# Minibinder design against a Rhodothermales TonB C-terminal domain-containing protein

The target is a TonB C-terminal domain-containing protein from Rhodothermales.

Target sequence: MRPVLLALLFVPIVAAQTPSDPPPQADVEDDFWCYHEVQPDLVGGLAALQAAVAYPEDARAEGVEGQVIVQFLVEPDGSITEASVLRSPDERLSAAALHAVRQMTFTPGEQRGRPVVVRFAVPVTFRL

Starting binder sequence: GRRYRDLRIEIYRDGRARIIGGEYDDEELEREVAEVIEIIREELREERDYDYPYEIRFFLRVEA

Folding the sequences together gives this model.
Amino acid sequence: MRPVLLALLFVPIVAAQTPSDPPPQADVEDDFWCYHEVQPDLVGGLAALQAAVAYPEDARAEGVEGQVIVQFLVEPDGSITEASVLRSPDERLSAAALHAVRQMTFTPGEQRGRPVVVRFAVPVTFRL
Amino acid sequence: GRRYRDLRIEIYRDGRARIIGGEYDDEELEREVAEVIEIIREELREERDYDYPYEIRFFLRVEA
């Protein structure tokens, strides 16, 4: 018989009596971006984006490589707007990365039960 | 070599960065992430009046 085990099984009253406090729900601007309610996600996953990016033939032939950083907004309806390049070694690599991103669709992010705009940065590294 | 990573990083209004998904699995990725975060921080300093969350995702590698 294990009588002491029954008493120990009821010791977790603190864990059972302390459900997670609700996260701060106020419109606290500093916590606005760290809510974990719903994050935007890429329709088709990373494989879809990877498949849309191609190494430009002429850039490859010239030995051009480096990182392109593309930024854009994911709108509340999941569409992409304001796509632009923050950093790039070459305009042809920029065009390849922008072309791929503009074909994508996201599920929208949500905060406090409402769809929100999210700004994304996607680093794309081209290597020979 | 790996062709992409789904490392998710949120950048706060004050420039703090937090990994919210994924993990570093090599030193090259870690350096890449640090460089990208700093570039984004510089962009945020120039654009003082923004209201959108900023996320860094999908570290892609395109090989010839």
């Amino acid at each position: 018989m294990r009588p002491v085990l029954l008493a120990l099984l009821f010791v977790p009253i603190v864990a059972a009596q302390t459900p997670s406090d609700p996260p701060p729900q106020a419109d606290v601007e500093d916590d606005f971006w760290c809510y974990h309610e719903v994050q935007p996600d890429l329709v088709g996953g990373l494989a879809a984006l990877q498949a849309a990016v191609a190494y430009p033939e002429d850039a490859r032939a010239e030995g051009v490589e480096g990182q392109v950083i593309v930024q854009f907004l994911v709108e509340p309806d999941g569409s992409i707007t304001e796509a632009s390049v923050l950093r790039s070694p070459d305009e042809r690599l920029s065009a390849a990365a922008l072309h791929a991103v503009r074909q994508m669709t996201f599920t929208p992010g949500e905060q406090r039960g409402r769809p929100v705009v999210v700004r994304f940065a996607v680093p794309v590294t081209f290597r020979l | 070599g790996r062709r992409y990573r789904d490392l998710r990083i949120e950048i706060y209004r004050d420039g703090r960065a937090r990994i919210i998904g994924g993990e570093y699995d090599d030193e090259e990725l870690e350096r890449e992430v640090a460089e990208v975060i700093e570039i984004i921080r510089e962009e945020l300093r120039e654009e003082r009046d923004y209201d959108y969350p900023y996320e860094i995702r999908f570290f892609l590698r395109v090989e010839a």

Every effect reported here rests on a computed assessment of a modelled interface, so neither the structures nor the outcomes are measurements.

## Trial 1: Arg57→Leu

The Arg57→Leu variant has about the same predicted affinity as the starting design, which remains the incumbent. In the binder's third strand, Arg57 forms a salt bridge with target Asp41, hydrogen-bonds to the backbones of Pro40 and Ala121, and rests against Phe120. Leucine keeps only a glancing contact with Ala121. The pose shifts and binder Arg8 picks up the bond to Pro40, which may offset some of the loss.

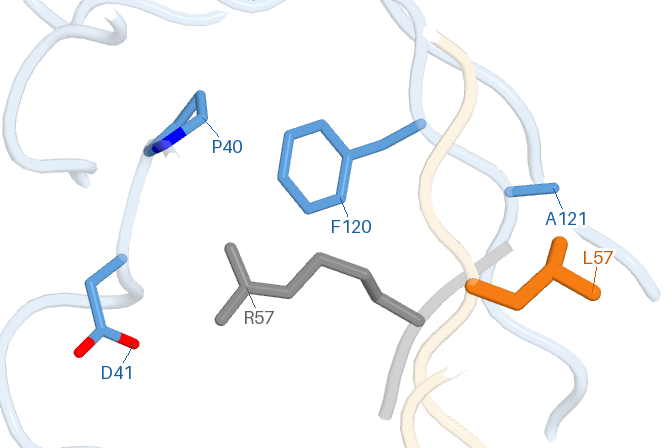
Arg57→Leu near target Pro40, Asp41, Phe120 and Ala121, with the old side chain in gray, the new one in orange and target residues in blue. Here and below, any dashes link polar atoms that lie close in one sampled model; a bond that most other predictions lack is treated as absent in the text.

## Trial 2: Val62→Ile

The binder bearing Val62→Ile is predicted to engage the target as tightly as the incumbent does, and the substitution is not kept. At this position in the fourth strand, both side chains sit against target Val53, Tyr55 and Phe126, while the backbone pairs with Thr125 and Arg127. This hydrophobic patch seems to accept either branched residue.

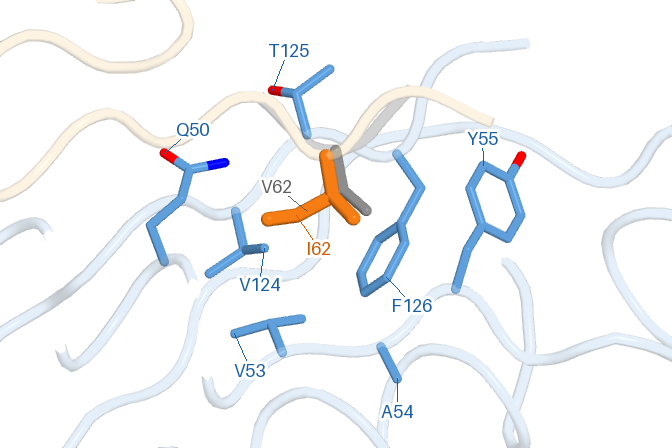
Val62→Ile beside target Val53, Tyr55 and Phe126.

## Trial 3: Glu63→Arg

With Glu63→Arg, predicted binding is preserved, and the incumbent stays. Also in the fourth strand, Glu63 only grazes target Tyr55 and Arg127, and arginine adds an equally light touch on Leu128. Neither side chain is closely engaged, which probably explains why reversing the charge matters so little.

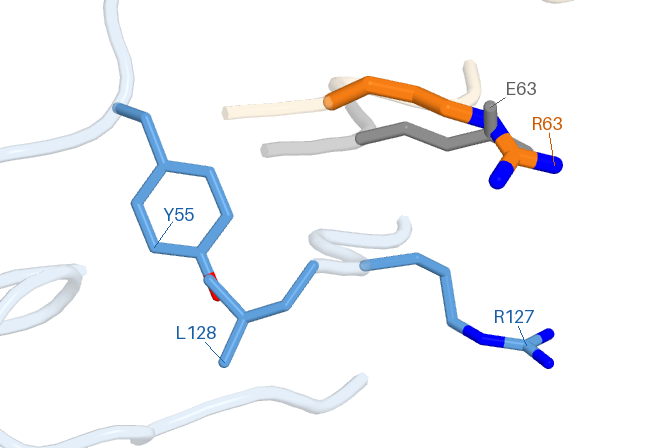
Glu63→Arg near target Tyr55, Arg127 and Leu128.

## Trial 4: Phe58→Gln

Of the incumbent and the Phe58→Gln variant, the better predicted binder is the incumbent. From the loop between the third and fourth strands, Phe58 reaches into a hydrophobic pocket formed by target Leu42, Leu46, Leu49, Phe106 and Val122. Glutamine merely brushes Leu46, Val122 and Pro123, and the pose shifts. A polar amide appears to be a poor replacement for a ring in these oily surroundings.

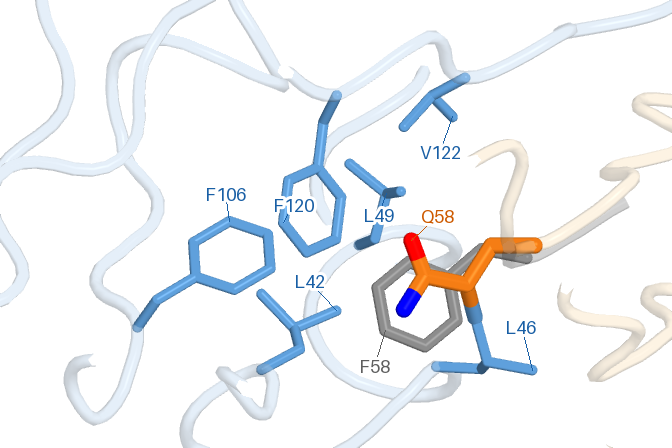
Phe58→Gln among target Leu42, Leu46, Leu49, Phe106 and Val122.

## Trial 5: Phe58→Val

Phe58→Val brings a loss of predicted affinity and is dropped. Valine contacts target Pro123 but none of the pocket residues. The binder settles differently, and its Tyr54 loses a hydrogen bond to target Gln71. Together with the glutamine result, this suggests that the pocket needs bulk as well as hydrophobicity.

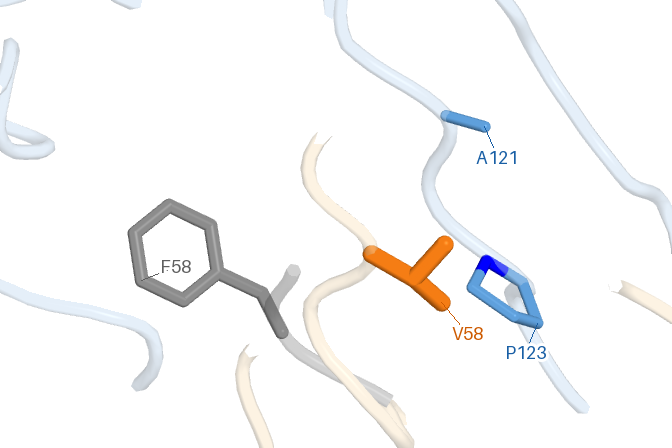
Phe58→Val near target Ala121 and Pro123, with the old binder laid onto the new pose.

## Trial 6: Asp6→Asn + Arg16→Trp + Glu47→Lys

The binder bearing Asp6→Asn + Arg16→Trp + Glu47→Lys is expected to hold the target less tightly than the incumbent, so all three are set aside. Loop residue 6 loosens its contact with target Leu46. In the second strand, where Arg16 has no stable partner, tryptophan only skims target Ser20. Lysine cannot form the salt bridge that loop residue Glu47 makes with target Arg119, and the pose shifts. The lost charge pair is a plausible cause, but its effect is not isolated.

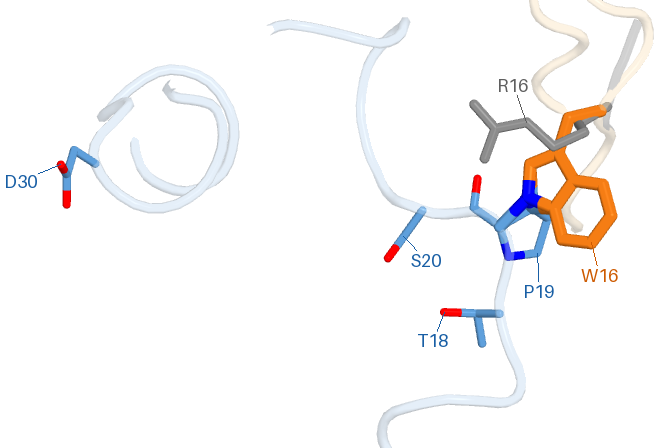
Arg16→Trp near target Thr18, Pro19, Ser20 and Asp30.

## Trial 7: Glu55→Gln

With Glu55→Gln, predicted binding is enhanced, and the variant becomes the incumbent. This third-strand residue keeps its packing against target Val118 and Phe120 and its backbone bonds to Arg119 and Ala121. The amide adds a hydrogen bond to target Gln39. Glutamine has nearly the shape of glutamate but is neutral and can donate hydrogen bonds, which may suit this partly hydrophobic site.

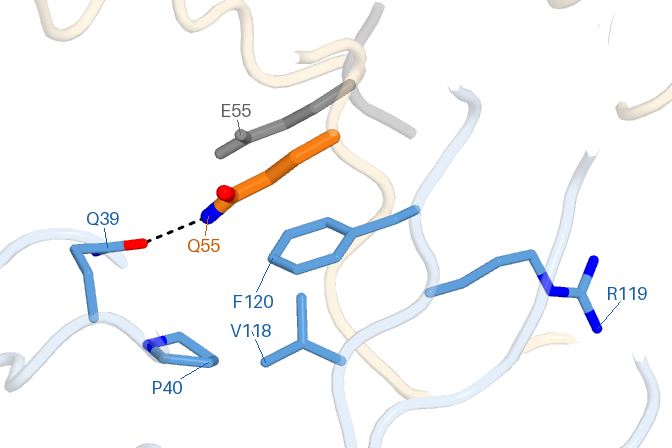
Glu55→Gln beside target Gln39, Val118, Arg119 and Phe120.

## Trial 8: Tyr12→Arg + Ile40→Val + Tyr52→Glu

Between the incumbent and the Tyr12→Arg + Ile40→Val + Tyr52→Glu variant, the prediction favors the variant, and all three substitutions are carried forward. In the first strand, Tyr12 hardly meets the target, whereas arginine pairs with its Asp31 and lies against Phe32. Helix residue 40 stays in faint contact with target Leu86 and Ala121. In the loop before the third strand, Glu52 retains the tyrosine's packing on target Leu73, Val117 and Arg119 and adds a salt bridge to Arg119. Either new charge pair could contribute to the gain.

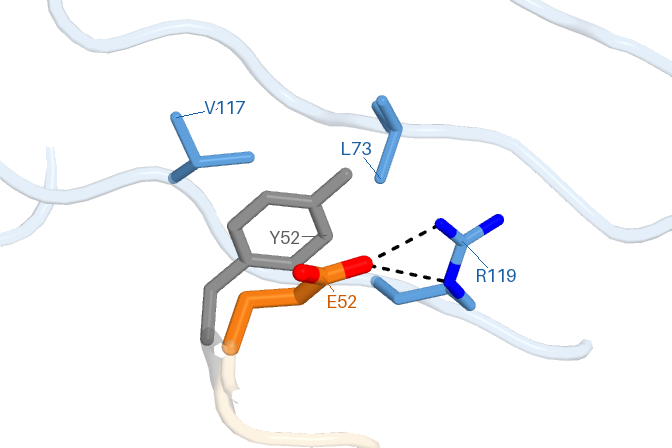
Tyr52→Glu beside target Leu73, Val117 and Arg119.

## Trial 9: Gln55→Tyr

The Gln55→Tyr variant loses predicted affinity, so glutamine stays. Tyrosine keeps the backbone pairing and the contacts with target Val118 and Phe120, and also leans on Gln39. However, the pose shifts: binder Glu52 leaves target Leu73 and Val117, and binder Arg12 loses its salt bridge. Accommodating the larger ring seems to cost more than the new contacts return.

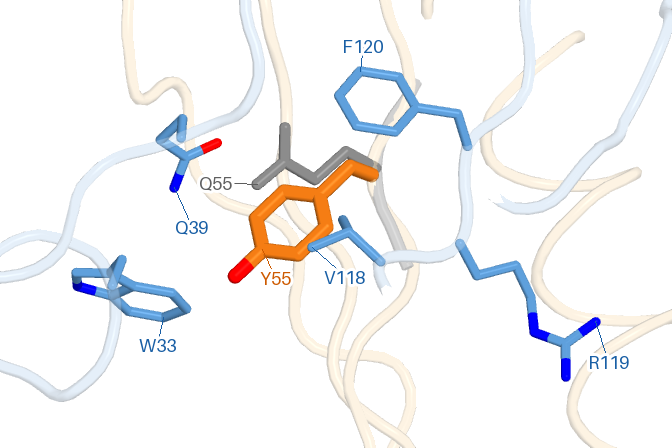
Gln55→Tyr near target Trp33, Gln39, Val118 and Phe120.

## Trial 10: Glu10→Thr + Glu43→Asn + Phe59→Leu

The binder bearing Glu10→Thr + Glu43→Asn + Phe59→Leu is predicted to engage the target far less tightly than the incumbent, and is discarded. In the first strand, threonine gives up Glu10's packing against target Phe32 and Trp33 and its bond to the Trp33 backbone. On the helix, Asn43 stays against target Leu86 and gains a hydrogen bond to Gln71. Loop residue Phe59 rests on target Pro123, which leucine scarcely reaches. The shorter side chains at 10 and 59 may both matter, though their effects cannot be separated.

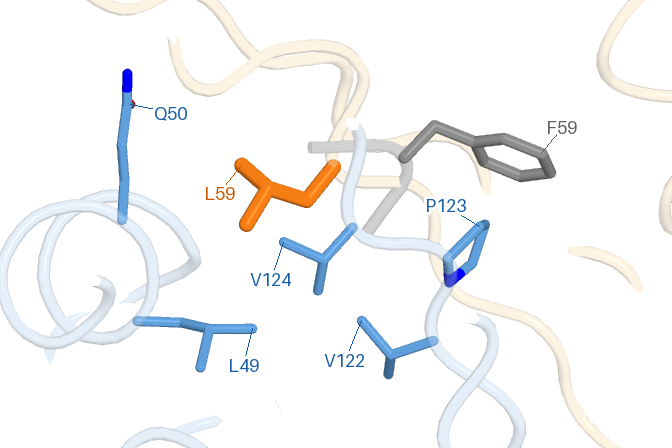
Phe59→Leu near target Val122, Pro123 and Val124.

## Trial 11: Tyr4→Arg

Tyr4→Arg enhances predicted binding and gives a new incumbent. In the binder's N-terminal loop, Tyr4 lies against target Leu46 and Gln50, while arginine only grazes Leu46, so the local contacts do not explain the gain. Elsewhere, binder Tyr50 comes to rest on target Gln71 and binder Leu60 on target Val53, suggesting an indirect benefit.

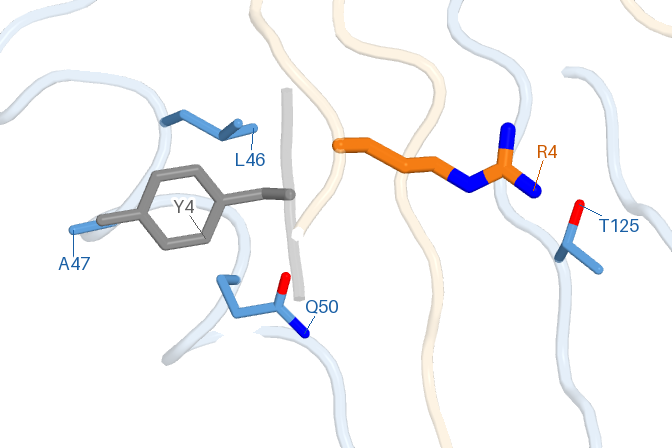
Tyr4→Arg near target Leu46, Ala47 and Gln50.

## Trial 12: Arg12→Lys

Neither the incumbent nor the Arg12→Lys variant is clearly the better predicted binder, so arginine stays. In the incumbent's model, Arg12 no longer has a consistent target contact, and lysine only brushes target Trp33. The salt bridge seen in trial 8 therefore looks dispensable.

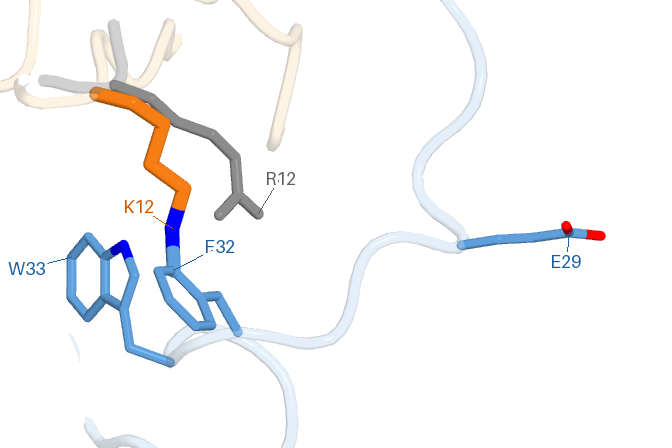
Arg12→Lys near target Glu29, Phe32 and Trp33.

## Trial 13: Glu38→Ile

Glu38→Ile lowers predicted affinity and is not kept. Neither side chain at this helix position has a lasting contact with the target, although binder Tyr50 loses its packing on target Gln71. The contacts do not show how the substitution causes this.

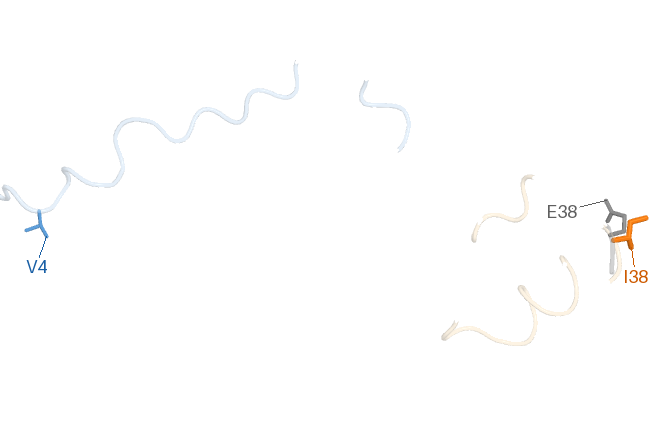
Glu38→Ile with target Val4.

## Trial 14: Arg5→Ile + Glu43→Val + Glu52→Leu

The binder bearing Arg5→Ile + Glu43→Val + Glu52→Leu is expected to bind less tightly than the incumbent, which stays. Loop residue 5 remains marginal to target Leu46. Val43 keeps contact with target Leu86 but cannot make the hydrogen bond that Glu43 now forms with Gln71. Leu52 retains only target Val117, losing Leu73 and the salt bridge to Arg119. Binder Tyr50 also parts from Gln71. The combined loss of polar contacts around Gln71 and Arg119 is a likely explanation.

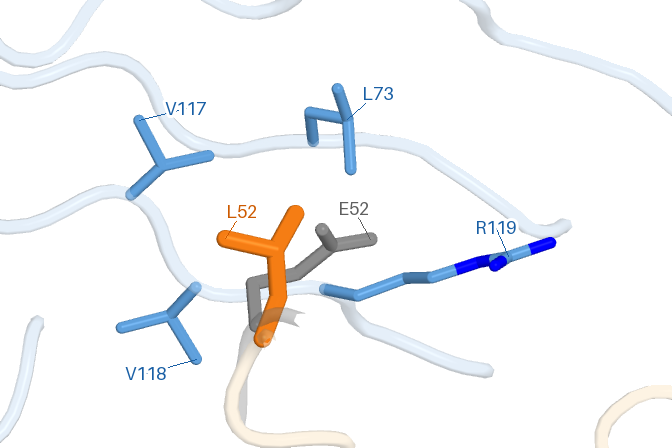
Glu52→Leu beside target Leu73, Val117 and Arg119.

## Trial 15: Glu32→Leu + Phe59→Gln + Ala64→Ser

With Glu32→Leu + Phe59→Gln + Ala64→Ser, predicted binding is greatly diminished, and the set is dropped. In the incumbent, helix residue Glu32 hydrogen-bonds to target Gln67 and Thr125, and Phe59 covers target Pro123. The terminal Ala64 nestles against target Tyr55, Arg60 and Leu128. The variant cannot be placed reliably on the target, so its contacts are unknown. Removing a hydrogen-bonding group while making two nonpolar contacts polar could weaken several sites at once.

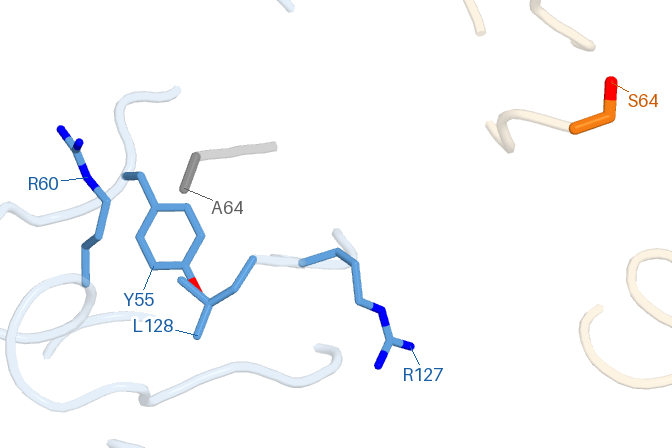
Ala64→Ser near target Tyr55, Arg60, Arg127 and Leu128, with the variant laid onto the earlier design's pose.

## Trial 16: Pro53→Tyr

Of the incumbent and the Pro53→Tyr variant, the incumbent is by far the better predicted binder. Just before the third strand, both residues make a backbone bond with target Arg119. Tyrosine adds a hydrogen bond to target Gln111 and packs against Gln111 and Val118. However, binder Tyr50 loses target Gln71, and binder Glu52 loses target Leu73. Proline's rigid backbone may be what holds this loop in position.

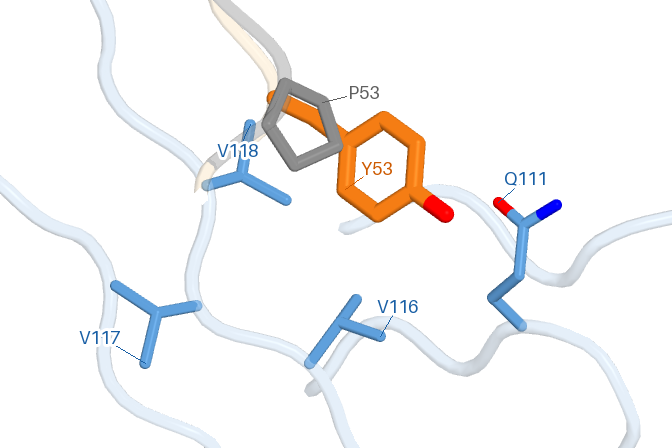
Pro53→Tyr near target Gln111, Val117 and Val118.

## Trial 17: Glu52→Asp

The Glu52→Asp variant shows a loss of predicted affinity and is not kept. Aspartate has the same charge but is one methylene shorter. It contacts only target Val117, giving up Leu73 and the Arg119 salt bridge, and binder Tyr50 again loses target Gln71. Reach appears to matter here, consistent with the longer tyrosine also spanning all three of Leu73, Val117 and Arg119.

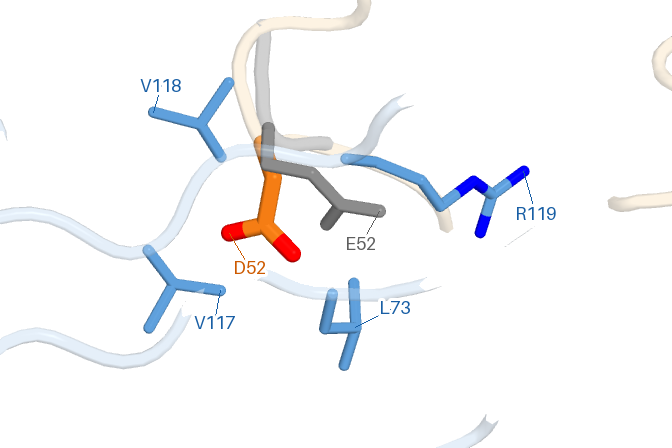
Glu52→Asp beside target Leu73, Val117 and Arg119.

## Final design

The best design overall is the incumbent from trial 11, carrying Tyr4→Arg + Tyr12→Arg + Ile40→Val + Tyr52→Glu + Glu55→Gln. It is predicted to bind far better than the starting design, and its interface is modelled with confidence.

Final binder sequence: GRRRRDLRIEIRRDGRARIIGGEYDDEELEREVAEVIEIVREELREERDYDEPYQIRFFLRVEA

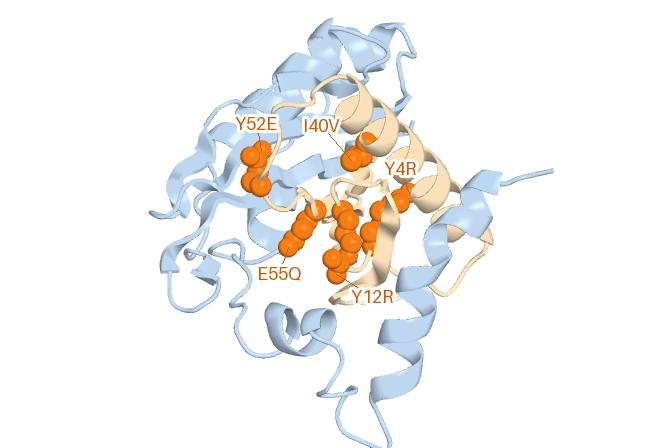
The final complex, with the target in pale blue, the binder in pale orange and side chains that differ from the start as orange spheres.

## What the target wants from a binder

The predictions favor a binder whose backbone pairs with the target strand from Arg119 to Arg127, with hydrophobic side chains alongside. Binder position 58 needs a large nonpolar group such as phenylalanine for the pocket around target Leu46 and Phe106. Binder Ile56, Phe59, Leu60 and Ala64 extend the packing, and position 62 takes valine or isoleucine. The binder helix covers target Ile69 with Val36 and Ile39, while its Glu32 bonds to target Gln67 and Thr125.

At the other end of the strand, the models favor glutamate at binder position 52 to reach target Arg119, proline at 53 and glutamine at 55. Binder Glu43, Tyr50 and Tyr54 supply hydrogen bonds to target Gln71. Arginine is preferred to tyrosine at binder position 4, while positions 12, 57 and 63 tolerate the changes tried.

The predictions argue against small or polar residues at binder position 58, a shorter acid at 52, tyrosine at 53 or 55, and isoleucine at 38. A new local contact is not enough if it displaces the loop that faces target Gln71, Leu73 and Arg119.